Scientist: The target is a YugN-like family protein from Paenibacillus, possibly just one domain of it, with this sequence: MIIENSGLIGLQSELHHLDDAADKVGFVRWQWEYYRATYDLKLTDRTTSSDYFLRLNTRAVEGKLESAHAVLNIEAVYIGRATFPHGLDYESPIPKHILEAAEQKLQQLKSLLA

The starting design is a 92-residue minibinder: GRIYKEVNAEEMEEIFKKFSPKLKKKVAEKMEKMLEGKILEVDIKEGEWEVFILKAAKNSYIVEAIRGREGEAVKVSKEKFRELLEKLKKLQ

Structure prediction before any mutation:
């Protein structure tokens, strides 16, 4: 599922600031490549024992990810059912309470990046 | 240095011409799957190139081509993304 209305798409932040803000909200930088940083936050549905990842896709627009002062752009926000080992199932429906929790986390992150 | 430059669709078509036949095939296959709704994001590494393809919204697609420390990206509508795919297929 694509989350289009978070207010995060197009925000730019230095890597160190985004890492700090994301960590405070509960994101973990899952996969770090040369020019892309992926941030995942796990949300667990206690009623089904299913895990979901709220994922930020970011791209370096200045510098590279070896530098704390690299500037990252948030390009997309996704939520999907977690699949082993690190995948997302984008087709499974997202429970309403999980989507609501995800939206709360996204607003917390937005406030810290402001 | 410079890591990222935003380009238009015509500039991305010129970048496609620099891809190996194997990379062109991989990129075209993934663009088709994305149009079919089967994937939302993909990272393709082949030779000197890394290509990211993302569906950011219903009508917003991103193609990012990276070689060494330099990258070019285009953000296009679904219609223009399909046109890019057709042009890439013709380069094979």
């Amino acid at each position: 599922m694509i989350i289009e209305n978070s207010g995060l798409i197009g925000l730019q932040s230095e890597l160190h600031h985004l890492d700090d803000a994301a960590d405070k909200v509960g994101f973990v930088r899952w996969q770090w490549e040369y020019y892309r940083a992926t941030y995942d936050l796990k949300l667990t549905d206690r009623t089904t024992s299913s895990d979901y990842f709220l994922r930020l896709n970011t791209r370096a627009v200045e510098g590279k990810l070896e530098s704390a002062h690299a500037v990252l752009n948030i390009e997309a926000v996704y939520i999907g059912r977690a699949t082993f080992p690190h995948g997302l199932d984008y087709e499974s429906p997202i429970p309403k309470h999980i989507l609501e929790a995800a939206e709360q986390k996204l607003q917390q992150l937005k406030s810290l990046l402001a | 240095g410079r890591i990222y430059k935003e380009v238009n669709a015509e500039e991305m078509e010129e970048i496609f011409k620099k891809f190996s036949p194997k990379l062109k095939k991989k990129v075209a296959e993934k663009m088709e799957k994305m149009l079919e709704g089967k994937i939302l994001e993909v990272d393709i590494k082949e030779g000197e190139w890394e290509v990211f393809i993302l569906k950011a919204a219903k009508n917003s697609y991103i193609v990012e081509a990276i070689r060494g420390r330099e990258g070019e990206a285009v953000k296009v509508s679904k219609e223009k993304f399909r046109e890019l795919l057709e042009k890439l297929k013709k380069l094979q």

How does it sit on the target?

Colleague: All the structures and binding effects here come from calculation, not experiment. The binder presents four strands and nearby loops to a site made of target strands and loops. Its Leu40 and Glu41 lie against the target's Tyr78 and Tyr90, its Tyr4 and Glu64 meet the target's Arg59, and its Asp43, Lys45 and Glu50 gather near the target's Glu33. This design is the baseline until a variant outdoes it.

Scientist: What does Tyr4Trp/Asp43Asn do to the binder?

Colleague: The pair is predicted to improve binding and becomes the baseline. In strand 1, Trp4 keeps tyrosine's contacts with the target's Arg59 and Val61, reaches Tyr35, and hydrogen-bonds to the Ala60 backbone. In strand 2, Asn43 removes a negative charge beside the target's Glu33. The binder's Glu50 also gains a hydrogen bond to the target's Tyr35. This step cannot apportion credit between the substitutions.

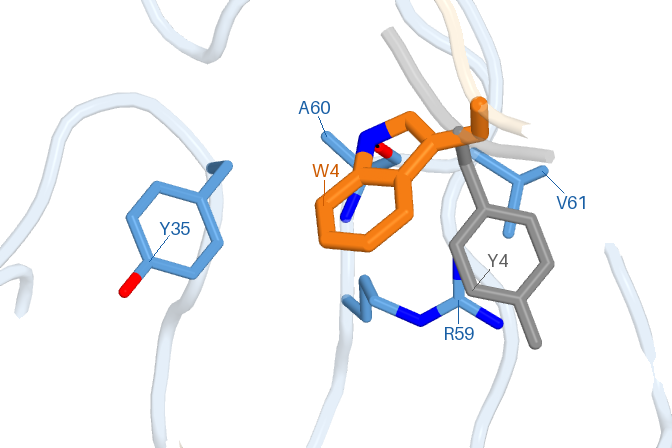
Tyr4Trp, with the old side chain gray, the new one orange, and the target's Tyr35, Arg59, Ala60 and Val61 blue. The close-ups each come from a single predicted structure, whose polar contacts are dashed; the text follows the consensus of the predictions, so the two can differ.

Scientist: And Glu41Gly, in strand 2?

Colleague: It is predicted to bind far worse. Glu41 forms a salt bridge with the target's Arg55, hydrogen-bonds to Asn57 and Tyr90, and rests against Tyr78. With glycine, no reliable pose emerges, which suggests that this baseline leans heavily on that polar network.

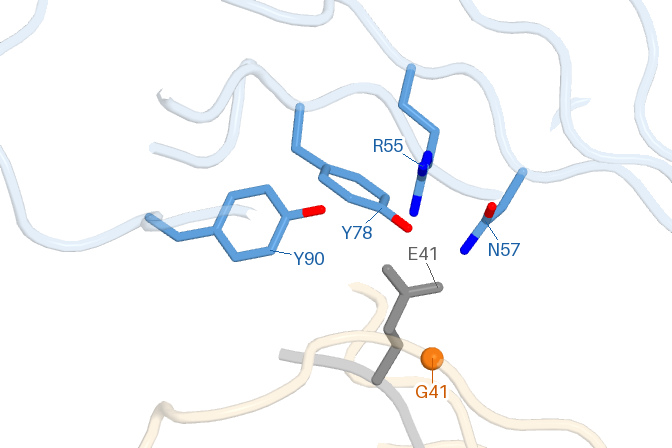
Glu41Gly beside the target's Arg55, Asn57, Tyr78 and Tyr90.

Scientist: What about Leu40Phe/Asn43Ile?

Colleague: The predicted effect is negative. Phe40, in a loop, retains leucine's contacts with the target's Ile2, Tyr78 and Tyr90 and adds Met1. Ile43 presses against the target's Glu33, which asparagine only grazes. A hydrocarbon beside a carboxylate may be unfavorable, but either substitution could be responsible.

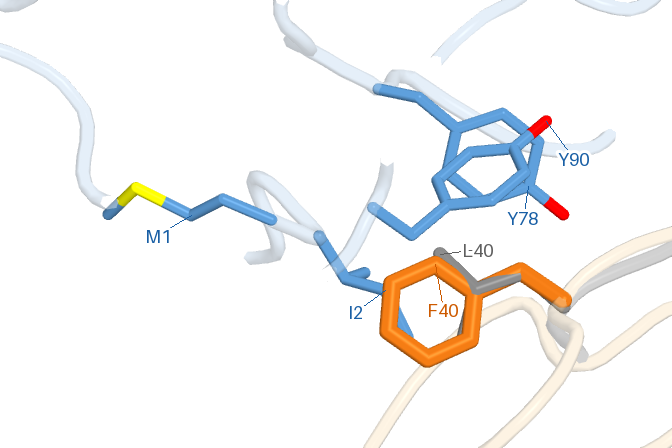
Leu40Phe among the target's Met1, Ile2, Tyr78 and Tyr90.

Scientist: Suppose strand 1 carries Glu6Lys.

Colleague: That is predicted to weaken binding. In the baseline, Glu6 forms a salt bridge with the target's Arg59, whereas lysine finds no lasting partner. Losing that attraction is the likely cost.

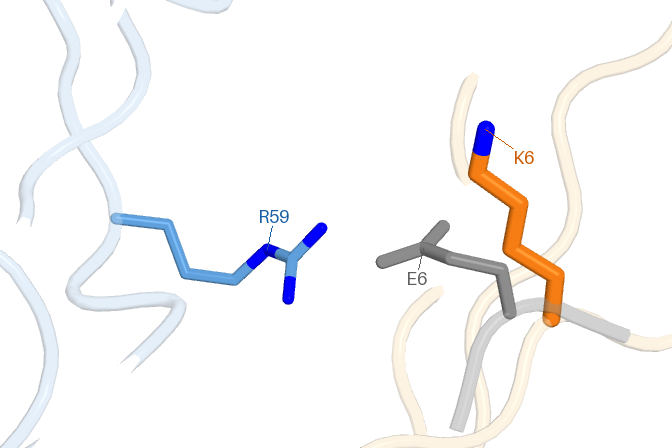
Glu6Lys near the target's Arg59.

Scientist: How does Phe52Glu/Leu54Asn fare?

Colleague: The modelled interface deteriorates sharply. These strand 3 residues lie against the target's Arg36 and Glu75, respectively, and with both made polar the binder cannot be placed with confidence. Lost nonpolar packing is a plausible cause, though their separate roles are unresolved.

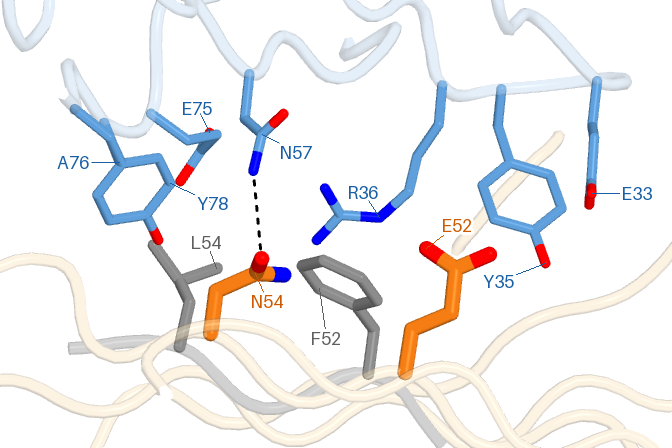
Phe52Glu/Leu54Asn, with target residues including Arg36, Glu75 and Tyr78.

Scientist: What happens with Asn43Trp?

Colleague: It is predicted to bind much worse. Tryptophan contacts the target's Glu33 and Arg36, and the binder's Glu41 and Leu54 pick up contacts too. But the Glu6 salt bridge disappears, as do the hydrogen bonds from Leu40 to the target's Tyr78 and from Glu41 to its Asn57. The bulky ring seems to shift the whole fit.

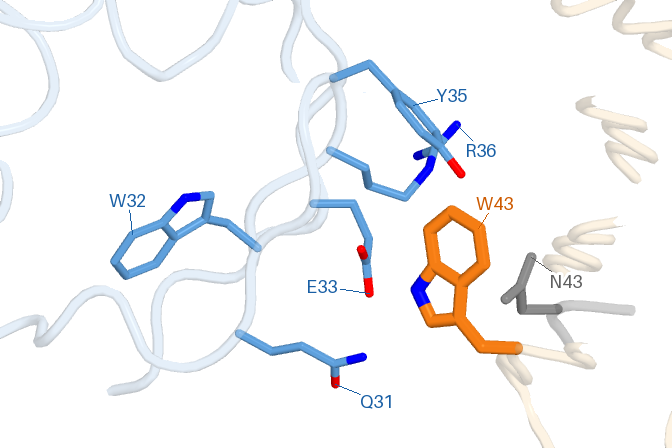
Asn43Trp near the target's Trp32, Glu33, Tyr35 and Arg36.

Scientist: And Phe52Pro/Lys58Glu?

Colleague: Together they are predicted to impair binding. Pro52 still touches the target's Arg36, and loop residue 58 keeps its backbone hydrogen bond to the target's Glu4. Elsewhere, Trp4 and Glu50 lose their contacts with the target's Tyr35, and Glu6 its salt bridge. Proline may distort the strand, or Glu58 may be unwelcome near another acid.

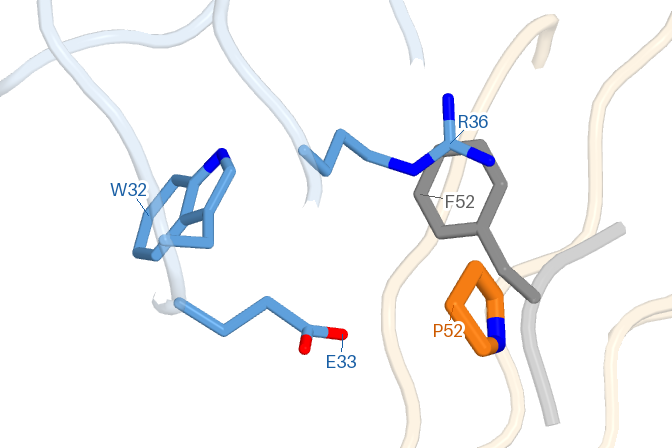
Phe52Pro beside the target's Trp32, Glu33 and Arg36.

Scientist: What comes of Asn43Ile/Glu64Leu?

Colleague: The predicted effect is strongly negative, and the pose becomes uncertain. In the baseline, Glu64 of strand 4 forms salt bridges with the target's Arg36 and Arg59, which leucine cannot do. That probably outweighs any relief from removing an acid near the target's Glu75, although Ile43 may contribute to the loss.

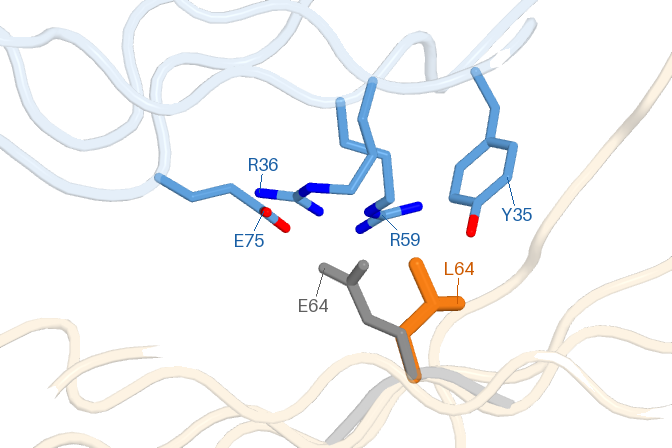
Glu64Leu, with the variant laid onto the earlier design's pose, near the target's Arg36, Arg59 and Glu75.

Scientist: Does Phe52Arg make a difference?

Colleague: Predicted binding is about the same, so the baseline stays. Arginine preserves the contact with the target's Arg36, forms a salt bridge with Glu75 and hydrogen-bonds to the Thr58 backbone, but brings positive charge close to Arg36 and Arg59. The binder's Glu50 trades the target's Tyr35 for Arg36, and Lys45 loses its salt bridge to the target's Glu33. Gains and losses appear to cancel.

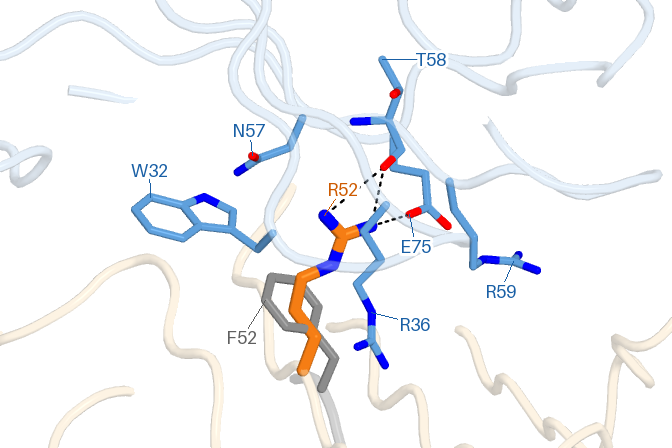
Phe52Arg among target residues including Arg36, Thr58, Arg59 and Glu75.

Scientist: What about Glu50Pro/Ile66Phe?

Colleague: That variant is predicted to bind far worse and has no dependable pose. Both original residues touch the target's Tyr35, Glu50 from strand 3 and Ile66 from strand 4. Proline lacks the backbone NH used in strand pairing, and phenylalanine could crowd the tyrosine, so either might be at fault.

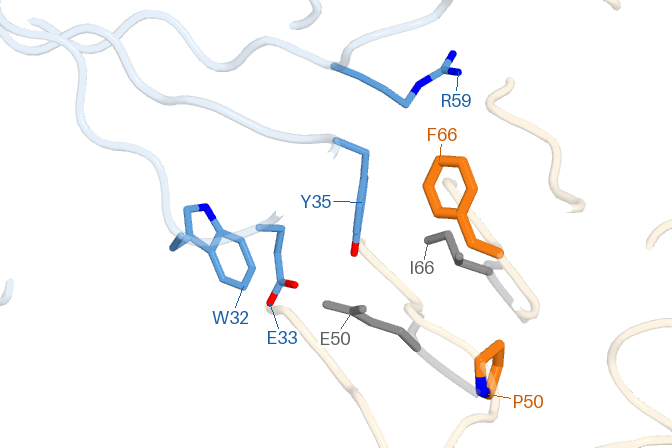
Glu50Pro/Ile66Phe, with the variant laid onto the earlier design's pose, near the target's Trp32, Glu33, Tyr35 and Arg59.

Scientist: And Glu50Asn by itself?

Colleague: The modelled interface improves, making this the new baseline. Glu50 hydrogen-bonds to the target's Tyr35 but sits against the like-charged Glu33. Asparagine gives up that bond and only brushes Glu33. Relieving the repulsion seems to be worth more than the contacts surrendered.

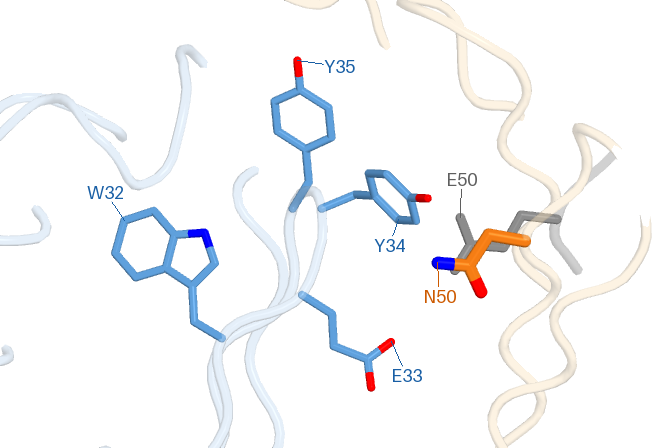
Glu50Asn beside the target's Trp32, Glu33, Tyr34 and Tyr35.

Scientist: What does Ala57Ile do in strand 3?

Colleague: It is predicted to weaken binding greatly. Both side chains touch the target's Glu4, and the only contact lost is between the binder's Glu41 and the target's Tyr90. That hardly explains so large a drop, though a branched side chain may simply need too much room.

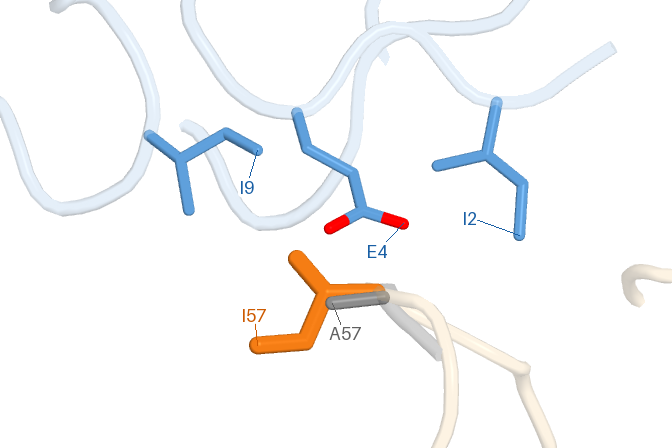
Ala57Ile near the target's Ile2, Glu4 and Ile9.

Scientist: How about Trp4Gln?

Colleague: This is predicted to impair binding. Glutamine still meets the target's Tyr35 and Arg59 but misses the hydrogen bond to the Ala60 backbone, and the binder's Glu64 loses its salt bridge to Arg59. New contacts from the binder's Ile3 apparently fail to compensate. The indole's broad face and NH donor both seem useful here.

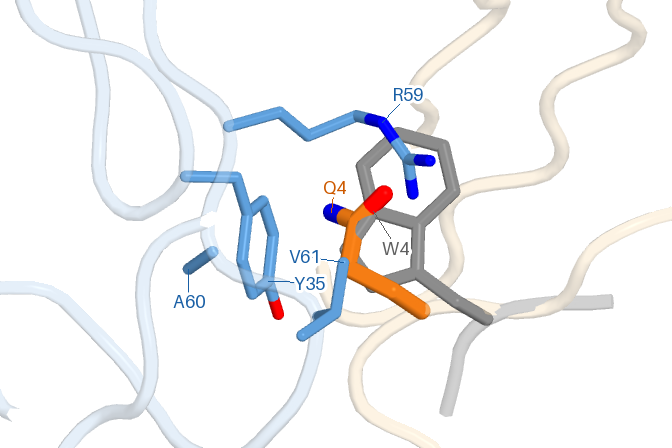
Trp4Gln with the target's Tyr35, Arg59, Ala60 and Val61.

Scientist: And Glu41Ser?

Colleague: The predicted effect is heavily negative. Serine skims the target's Tyr78 and makes none of glutamate's links to Arg55, Asn57 or Tyr90. It is presumably too short, and this baseline seems unable to spare those links.

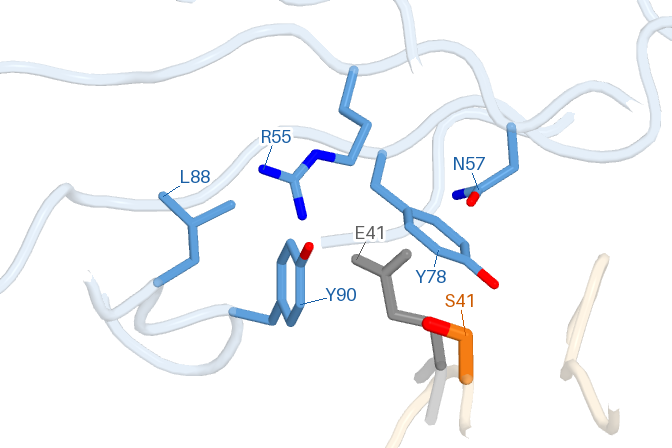
Glu41Ser near target residues including Arg55, Asn57, Tyr78 and Tyr90.

Scientist: What follows from Arg2Ile/Asn43Arg?

Colleague: The pair is predicted to strengthen binding, and both are carried forward. The binder's Ile2, in a loop, touches the target's Tyr35 as arginine does. Arg43 reaches further than asparagine, forming a salt bridge with the target's Glu33 and a hydrogen bond to the Trp32 backbone. The binder's Glu41 also gains contact with Trp32, and Phe52 with Tyr35. The visible changes center on position 43, but its share of the benefit is not isolated.

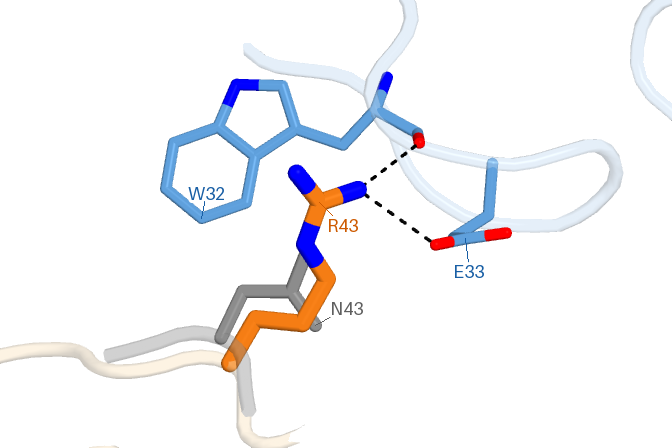
Asn43Arg beside the target's Trp32 and Glu33.

Scientist: On that baseline, what does Glu41Phe do?

Colleague: It is predicted to bind worse. The ring lies against the target's Trp32, Arg36, Asn57 and Tyr78, but glutamate's salt bridge and hydrogen bonds are gone. The binder's Lys45 also parts from the target's Glu33, and Phe52 from Trp32. Bulk seems a poor fit for this partly polar spot.

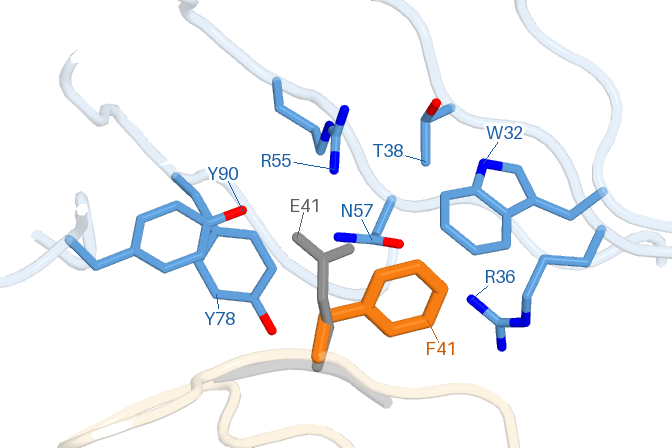
Glu41Phe among target residues including Trp32, Arg36, Arg55, Asn57 and Tyr78.

Scientist: And Glu41Ser in this setting?

Colleague: This time predicted binding is essentially unchanged, and the baseline keeps glutamate. Serine again makes only glancing contact with the target's Tyr78, while Arg43 loses its backbone partner and Phe52 some packing. The contacts do not explain the tolerance. Perhaps the substitutions at 2 and 43 make the binder less dependent on Glu41.

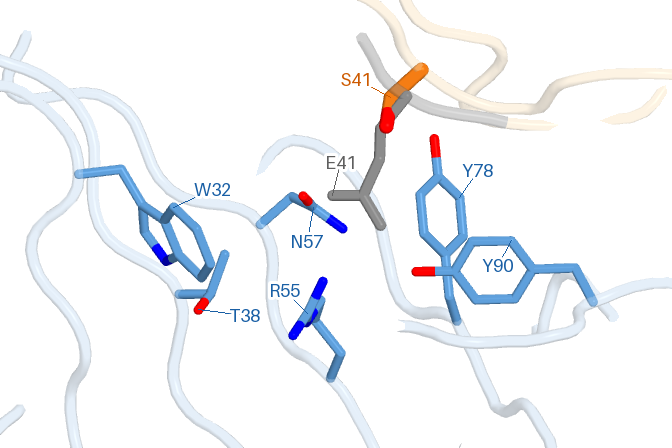
Glu41Ser with target residues including Trp32, Arg55, Asn57, Tyr78 and Tyr90.

Scientist: What about Lys45Arg/Glu64Ala?

Colleague: The modelled interface deteriorates severely, leaving no trustworthy pose. Arginine could in principle maintain the salt bridge from Lys45, in strand 2, to the target's Glu33, whereas alanine cannot pair with the target's Arg36 or Arg59. I suspect the loss of Glu64, though neither substitution at that position is made alone.

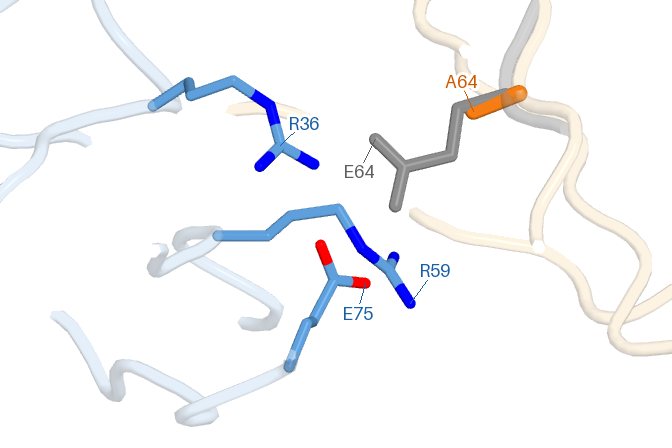
Glu64Ala, with the variant laid onto the earlier design's pose, near the target's Arg36, Arg59 and Glu75.

Scientist: What does Arg43Glu do?

Colleague: It is predicted to improve binding and becomes the baseline. Glutamate gives up the salt bridge and places like charge near the target's Glu33, yet it hydrogen-bonds to Trp32 and Tyr35 and nestles against Trp32. The binder's Gly68 gains a backbone hydrogen bond to the target's Tyr34, while Phe52 loses some packing. Since opposite charges both appear in improved designs, reach and hydrogen bonding probably matter more here than charge.

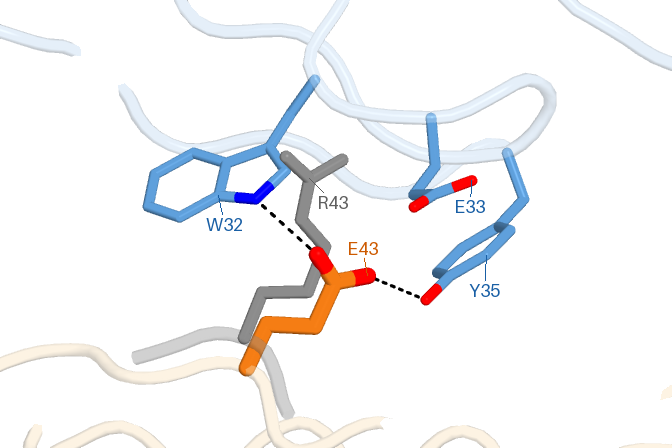
Arg43Glu beside the target's Trp32, Glu33 and Tyr35.

Scientist: Which design comes out best overall?

Colleague: That one, carrying Arg2Ile/Tyr4Trp/Asp43Glu/Glu50Asn relative to the start. It is predicted to bind far better than the starting design, with a confidently modelled interface. Its sequence is: GIIWKEVNAEEMEEIFKKFSPKLKKKVAEKMEKMLEGKILEVEIKEGEWNVFILKAAKNSYIVEAIRGREGEAVKVSKEKFRELLEKLKKLQ

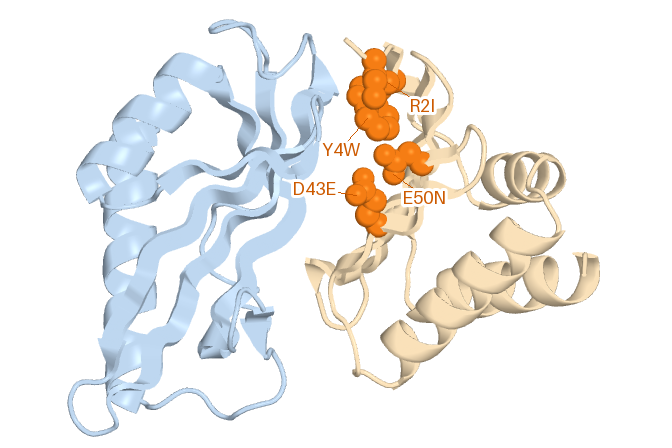
The final complex, with the target pale blue, the binder pale orange, and side chains that differ from the start shown as orange spheres.

Scientist: So what does this target want from a binder?

Colleague: The predictions favor acids facing its arginines: binder Glu6 for Arg59, Glu41 for Arg55 and, judging from paired substitutions, Glu64 for Arg36 and Arg59. Glu41 also links to the target's Asn57 and Tyr90, although one later baseline tolerates serine there.

Around the target's Trp32 and Tyr35, they favor a long, flexible, hydrogen-bonding side chain at binder position 43, glutamate above all. Tryptophan at position 4 covers the target's Tyr35, Arg59 and Val61 and bonds to its backbone. Near the target's Glu33, neutral asparagine is preferred to glutamate at position 50, while Lys45 supplies a salt bridge. The binder's Ile2, Leu40, Phe52, Leu54 and Ile66 provide nonpolar packing, though arginine can stand in at 52.

The predictions argue against large rings at 41 or 43, isoleucine in place of the small Ala57, and lysine at 6. More tentatively, because these changes only come in pairs, they disfavor proline in strand 3, isoleucine at 43, and removing the acid at 64.